Engineer: The target is a DUF771 domain-containing protein from Ligilactobacillus, possibly a single domain of it: MEALQVNINHNYLNDVINQIFKTSLEGVTWDINEFRKHCCSNKSAEWVRRYVILPFANEIDFDKGGWCLNPHGGKGKKQMIFAKSACEWMEENKRRIDWKGRV

The starting binder is an 89-residue minibinder: SELELDLRVLEDAYGVIAGRLQAQQDAFAEYTREYAEARARGDGPDLAREARQLRALIDNARSNIKVLREQLRQLERMIRETKEEIARQ

The predicted pose of the binder on its target:
Amino acid sequence: MEALQVNINHNYLNDVINQIFKTSLEGVTWDINEFRKHCCSNKSAEWVRRYVILPFANEIDFDKGGWCLNPHGGKGKKQMIFAKSACEWMEENKRRIDWKGRV
Amino acid sequence: SELELDLRVLEDAYGVIAGRLQAQQDAFAEYTREYAEARARGDGPDLAREARQLRALIDNARSNIKVLREQLRQLERMIRETKEEIARQ
Repeated sequence: MEALQVNINHNYLNDVINQIFKTSLEGVTWDINEFRKHCCSNKSAEWVRRYVILPFANEIDFDKGGWCLNPHGGKGKKQMIFAKSACEWMEENKRRIDWKGRV
Repeated sequence: SELELDLRVLEDAYGVIAGRLQAQQDAFAEYTREYAEARARGDGPDLAREARQLRALIDNARSNIKVLREQLRQLERMIRETKEEIARQ
């Protein structure tokens, strides 16, 4: 058995860095402005509420196992979006969204 | 050199992950304080919901801190190894 030498190459380095950045996103929370930019093609906040948040509120509600705290909003209520779960849900459910909807 | 470029990439990544760790530590402290304040106000149904949501945010931040610290330790090892290899050149 030859002695092992530590070798760093660009492919290995890129894979490690990409996995670290991907994994570090798991804890990120967003407001609606961050969510619309990252997952909704920068549609306006009003559009995102009308065609994504409110129509699907019951399944995305954090209190029901979803990714959005207080999807209906409300005075004094903190509305927050768990970024990784929200983007995964959007990718899995994009065909259910009326992308041609108007505000 | 190629190794010096690798070192720069690793150090930049360390900076990014360290910043994310600091943000999660700040969030953990903020949510923990808010949780204590919510519990001090009483036990009504609205306060119970707020406390549950804050506890979930605290648990999320705690888990993230653990992951980010492990990632920083990995990057520190890679940085040290790269610096040692440069020194052997």

Where do they meet?

Analyst: Two binder helices lie against the target's helical residues from H10 to L25 and against loops bearing G27, F62, D63, L69, N70, K78 and F82. All structures and binding effects here are predictions, not measurements, and may be mistaken. Each variant is compared with the parent sequence, meaning the best design so far.

Engineer: What does R20D do, in the binder's first helix?

Analyst: It ranks lower and is dropped. R20 hydrogen-bonds to the target's S24, whereas the aspartate variant has no reliable docking arrangement. A short, acidic side chain may lack the reach or charge that suits this spot.

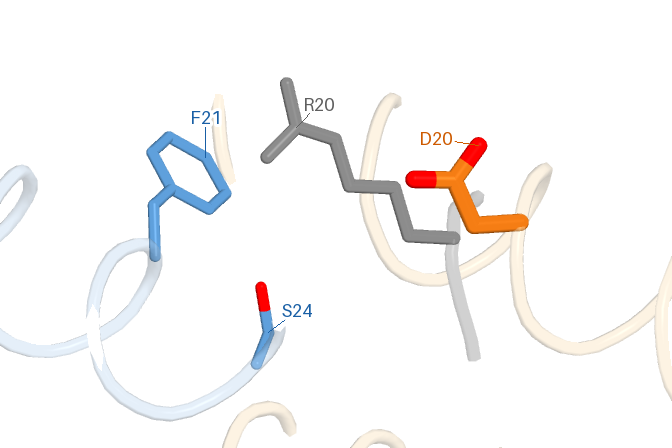
R20D beside target F21 and S24, with the old side chain gray, the new one orange and target residues blue. Throughout, dashed lines are the polar contacts of just the one model drawn; the text goes by what most predictions agree on, which may be fewer bonds.

Engineer: And R20K?

Analyst: This ranks higher and becomes the parent sequence. Lysine keeps the positive charge but only grazes the target's S24, so arginine's hydrogen bond appears dispensable. The contacts don't explain the gain.

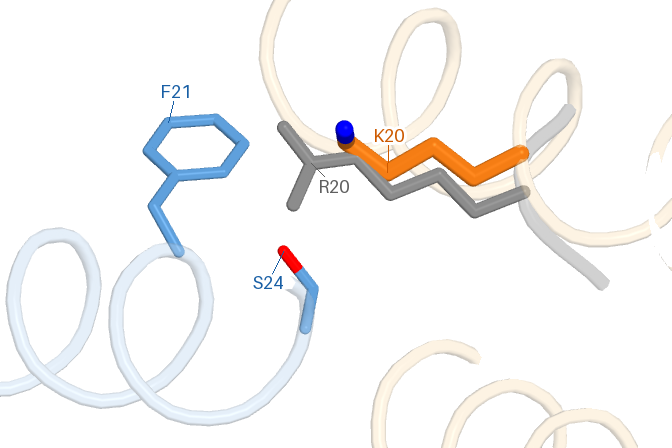
R20K with target F21 and S24.

Engineer: What about K20L with L75M, in the second helix?

Analyst: The pair ranks far lower. The binder's L75 rests against target I20 in the parent sequence, but the variant finds no convincing placement. Losing lysine's charge or swapping leucine for the more flexible methionine could each be responsible.

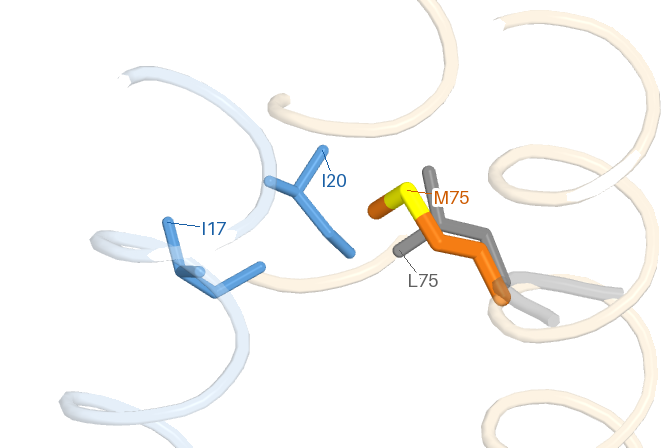
L75M with target I17 and I20.

Engineer: How does R52V fare?

Analyst: Far lower. The second helix's R52 forms a salt bridge with D63 in a target loop. Valine cannot make that pairing and is less comfortable in a helix, either of which may explain why the docking becomes uncertain.

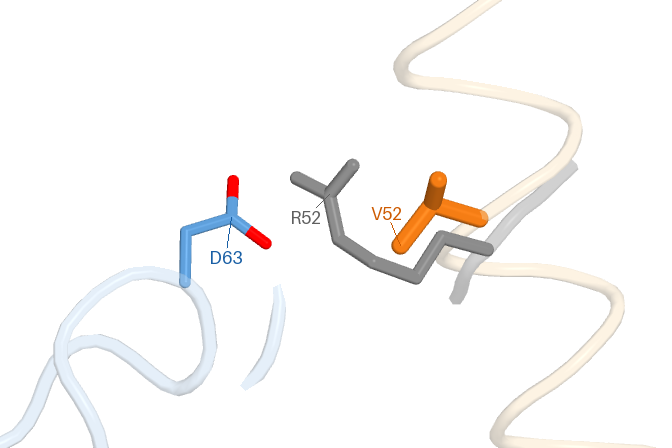
R52V with target D63.

Engineer: What happens with L75T?

Analyst: It ranks much lower, with no dependable model of the complex. Threonine is shorter and more polar than leucine, so it probably covers the target's hydrophobic I20 poorly.

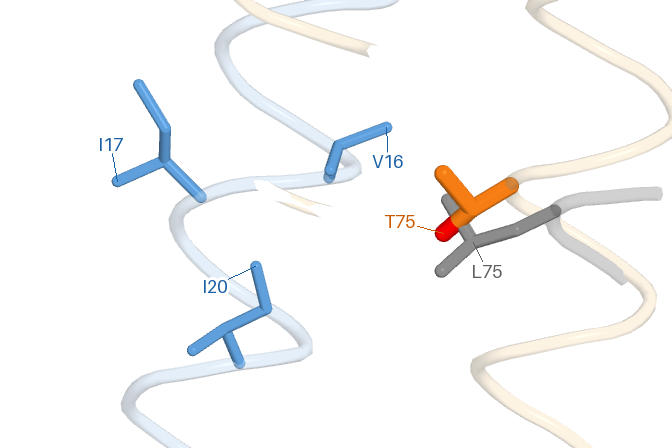
L75T with target V16, I17 and I20.

Engineer: Suppose K20E comes with N60P.

Analyst: That variant falls far below the parent sequence, and its position on the target is unresolved. The binder's N60 normally hydrogen-bonds to the backbone of target G27 and touches F82. Proline cannot donate that bond and tends to kink helices, while K20E reverses a charge. Their effects can't be separated.

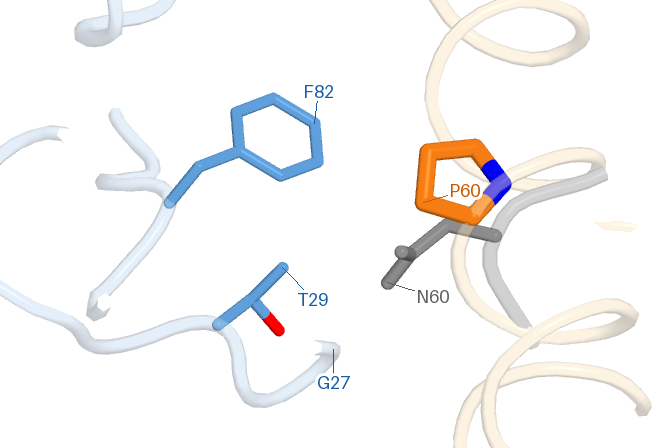
N60P, laid onto the earlier design's pose, with target G27, T29 and F82.

Engineer: And A38V with Q71N?

Analyst: Together they rank far higher, and both enter the parent sequence. Position 38, in the first helix, has no lasting target contact before or after. In the second helix, N71 keeps glutamine's contact with target I20 and the hydrogen bond to its backbone, and adds hydrogen bonds to T23 and S24. The binder's K20 also gains contact with target L25, V67 with T23, and Q74 with I20. The shorter amide may let the helices settle closer, though neither edit is tested alone.

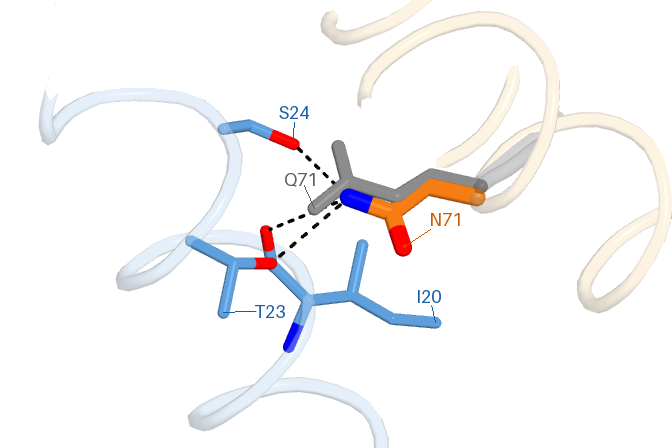
Q71N with target I20, T23 and S24.

Engineer: What do D6K and Q53E do together?

Analyst: They rank far lower, leaving no trustworthy binding geometry. The binder's D6 lies against target L13, while Q53 hydrogen-bonds to D63 and N70 and touches L69. Glutamate would bring a negative charge beside D63, but the charge reversal at position 6 may also matter.

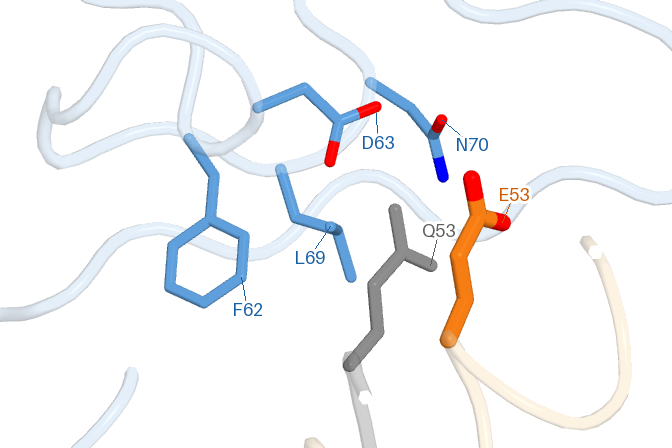
Q53E with target F62, D63, L69 and N70.

Engineer: How about L10Y with Q53M?

Analyst: The ranking is much lower, and the binder's placement is unclear. Tyrosine adds bulk where L10 meets the target's L13, and methionine lacks the amide that bonds to D63 and N70. Either could unsettle the fit.

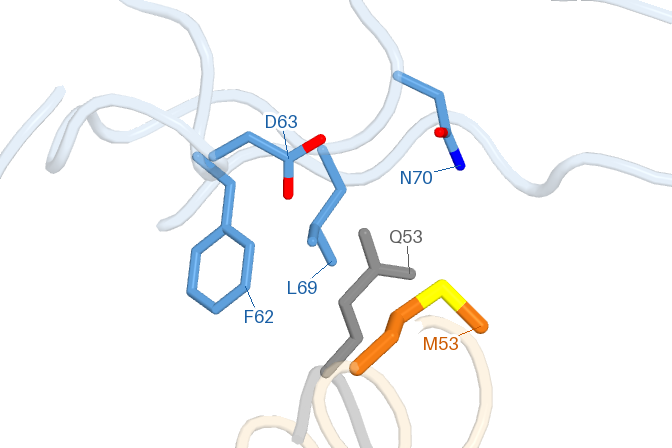
Q53M with target F62, D63, L69 and N70.

Engineer: What comes of E34K with V67L?

Analyst: This pair ranks far lower. The first helix's E34 gives up its salt bridge with target K78, and the new lysine finds no stable partner. L67 still touches target T23, as valine does. The binder's Y31 also loses K78, and K20 loses L25. The broken charge pair is a plausible cause, though the larger leucine could contribute.

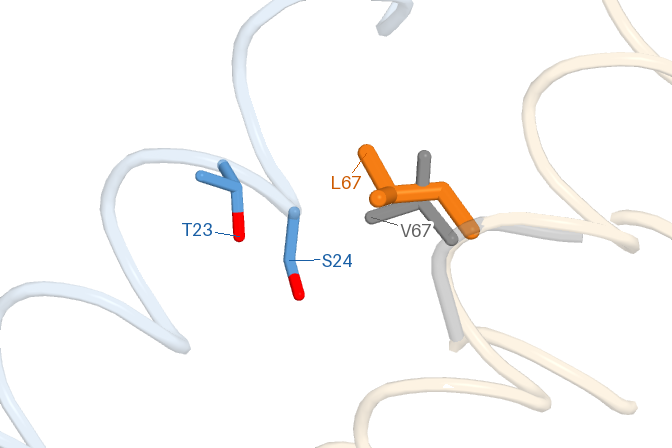
V67L with target T23 and S24.

Engineer: And R49E, in the second helix?

Analyst: It lands far lower. R49 lies against the target's D63 and forms a salt bridge with it, despite being near the positive K77. Glutamate turns that attraction into a meeting of like charges, and the binder's K20 loses L25. D63 therefore seems to be the neighbor that decides which charge fits.

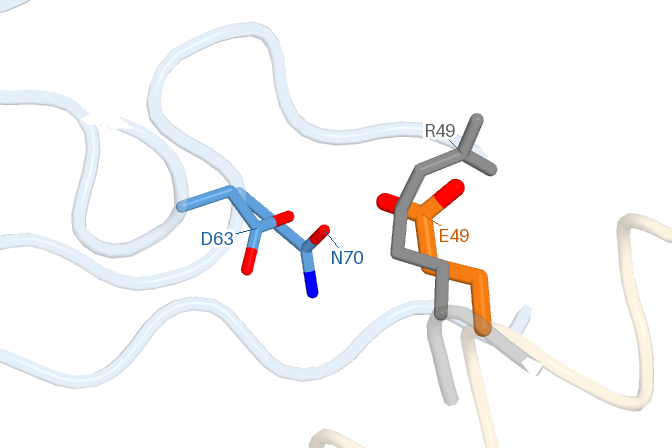
R49E with target D63 and N70.

Engineer: What about L10I with I17A?

Analyst: The variant ranks well below the parent sequence, by a large margin. I10 retains the contact with target L13, but A17 reaches only F21, where isoleucine also covers I20. The binder's N71 loses its bonds to T23 and the I20 backbone, and L68 leaves S24, although R52 picks up a salt bridge with D63. Lost hydrophobic bulk may loosen the patch, but I17A isn't isolated.

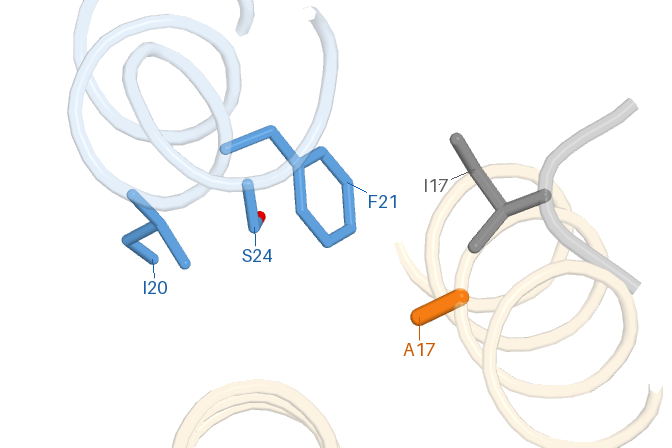
I17A with target I20, F21 and S24.

Engineer: How do L10F and N60K fare?

Analyst: Far lower. F10 touches target I17 as well as L13. K60 stays against F82 but lacks asparagine's hydrogen bond to the G27 backbone, and the binder's N64 loses its bond there too. Y31 leaves target K78 and L57 leaves L69, while K20 gains S24 and Q53 rests against D63. The loop's hydrogen bonds may matter more than the added contacts, though either edit could be at fault.

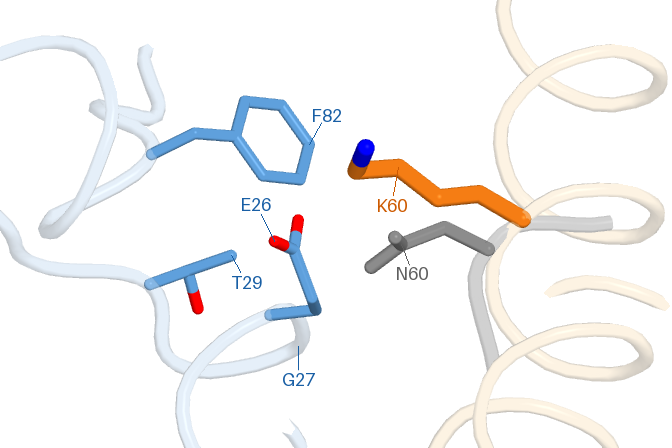
N60K with target E26, G27, T29 and F82.

Engineer: And R49S with A56D?

Analyst: These rank much lower, with no well-defined docking. Serine cannot make R49's salt bridge with target D63, and aspartate puts a charge where the small A56 sits against target F62. Both look chemically costly.

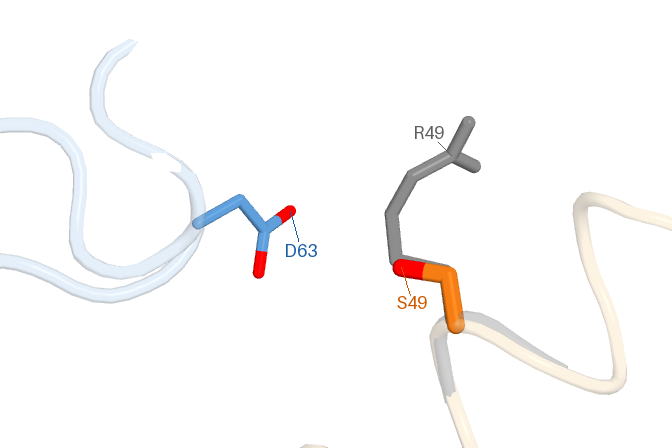
R49S, laid onto the earlier design's pose, with target D63.

Engineer: What follows from V9S with N71L?

Analyst: A far lower ranking. Binder position 9 only brushes target I17 either way. L71 touches target I20, T23 and S24 but cannot make asparagine's side-chain hydrogen bonds. K20 shifts from target L25 to S24, and R52 pairs with D63. The missing polar bonds are the likelier explanation, without ruling out V9S.

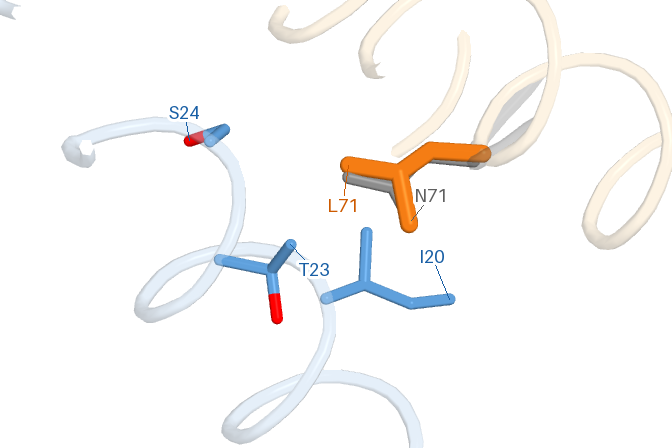
N71L with target I20, T23 and S24.

Engineer: What does L75Y do?

Analyst: It ranks far lower. Tyrosine still meets the target's I20, but the binder's V16 loses F21, while R49 gains a hydrogen bond to N70. The ring may shift the helices. Since threonine also fares poorly here, leucine's size and shape seem to matter.

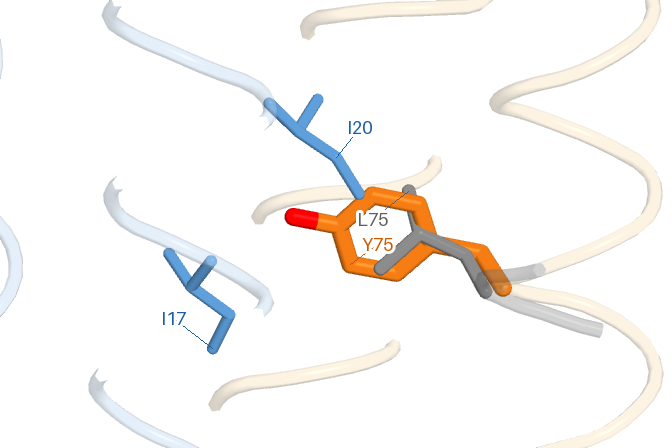
L75Y with target I17 and I20.

Engineer: And N60H?

Analyst: Much lower. Histidine keeps the contact with target F82 but loses the hydrogen bond to the G27 backbone. This lone edit suggests that asparagine's bonding geometry matters, consistent with the variants carrying proline and lysine here.

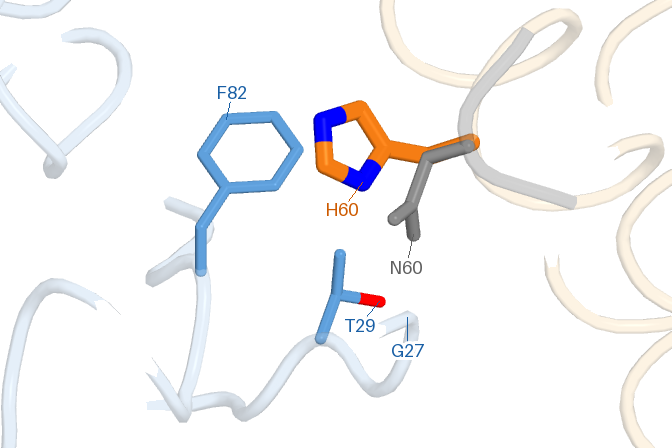
N60H with target G27, T29 and F82.

Engineer: What about Q53E alone?

Analyst: It ranks far below the parent sequence. Glutamate still touches target L69 and bonds to N70, but the hydrogen bond to D63 gives way to neighboring negative charges. R52 gains a salt bridge with D63, and K20 loses L25. Repulsion is the likely cause, and this edit needs no help from D6K to lower the ranking.

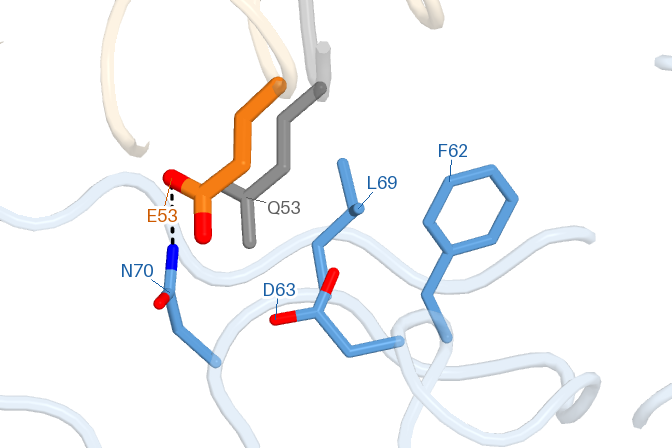
Q53E with target F62, D63, L69 and N70.

Engineer: Which design is best overall?

Analyst: The one carrying R20K, A38V and Q71N, which ranks far higher than the start and has a confidently predicted interface: SELELDLRVLEDAYGVIAGKLQAQQDAFAEYTREYAEVRARGDGPDLAREARQLRALIDNARSNIKVLRENLRQLERMIRETKEEIARQ

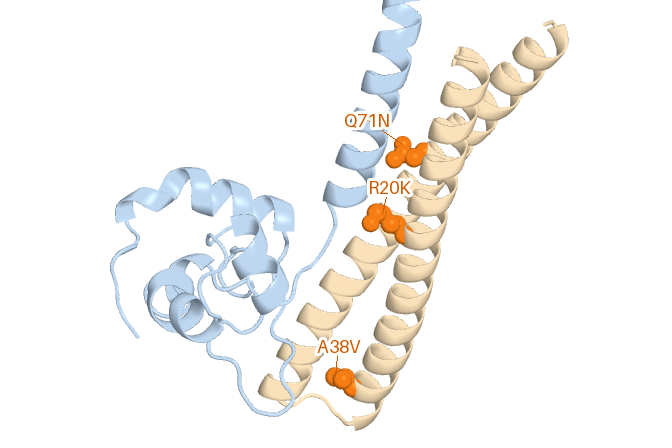
The whole final complex, with the target pale blue, the binder pale orange and side chains that differ from the start as orange spheres.

Engineer: So what does this target want from a binder?

Analyst: Along the target's helical stretch, the predictions favor a fitted hydrophobic surface: binder L10 against L13, A13 and V16 against F21, I17 against I20 and F21, and L75 against I20. They also favor lysine at binder position 20, beside L25, and small amides for the polar groups: N71 for T23, S24 and the I20 backbone, and N60, alongside N64, for the G27 backbone.

Near the target's D63, they favor positive arginine at binder positions 49 and 52, although R52's salt bridge comes and goes, and neutral glutamine at 53. The binder's small A56 against F62 and acidic E34 opposite K78 look worth keeping, though their support, like that for L10, I17 and N71, comes from paired edits.

The predictions disfavor acidic residues at binder positions 20, 49 and 53, threonine or tyrosine in place of L75, and replacements that keep a surface contact while giving up the hydrogen bonds at 60 or 71.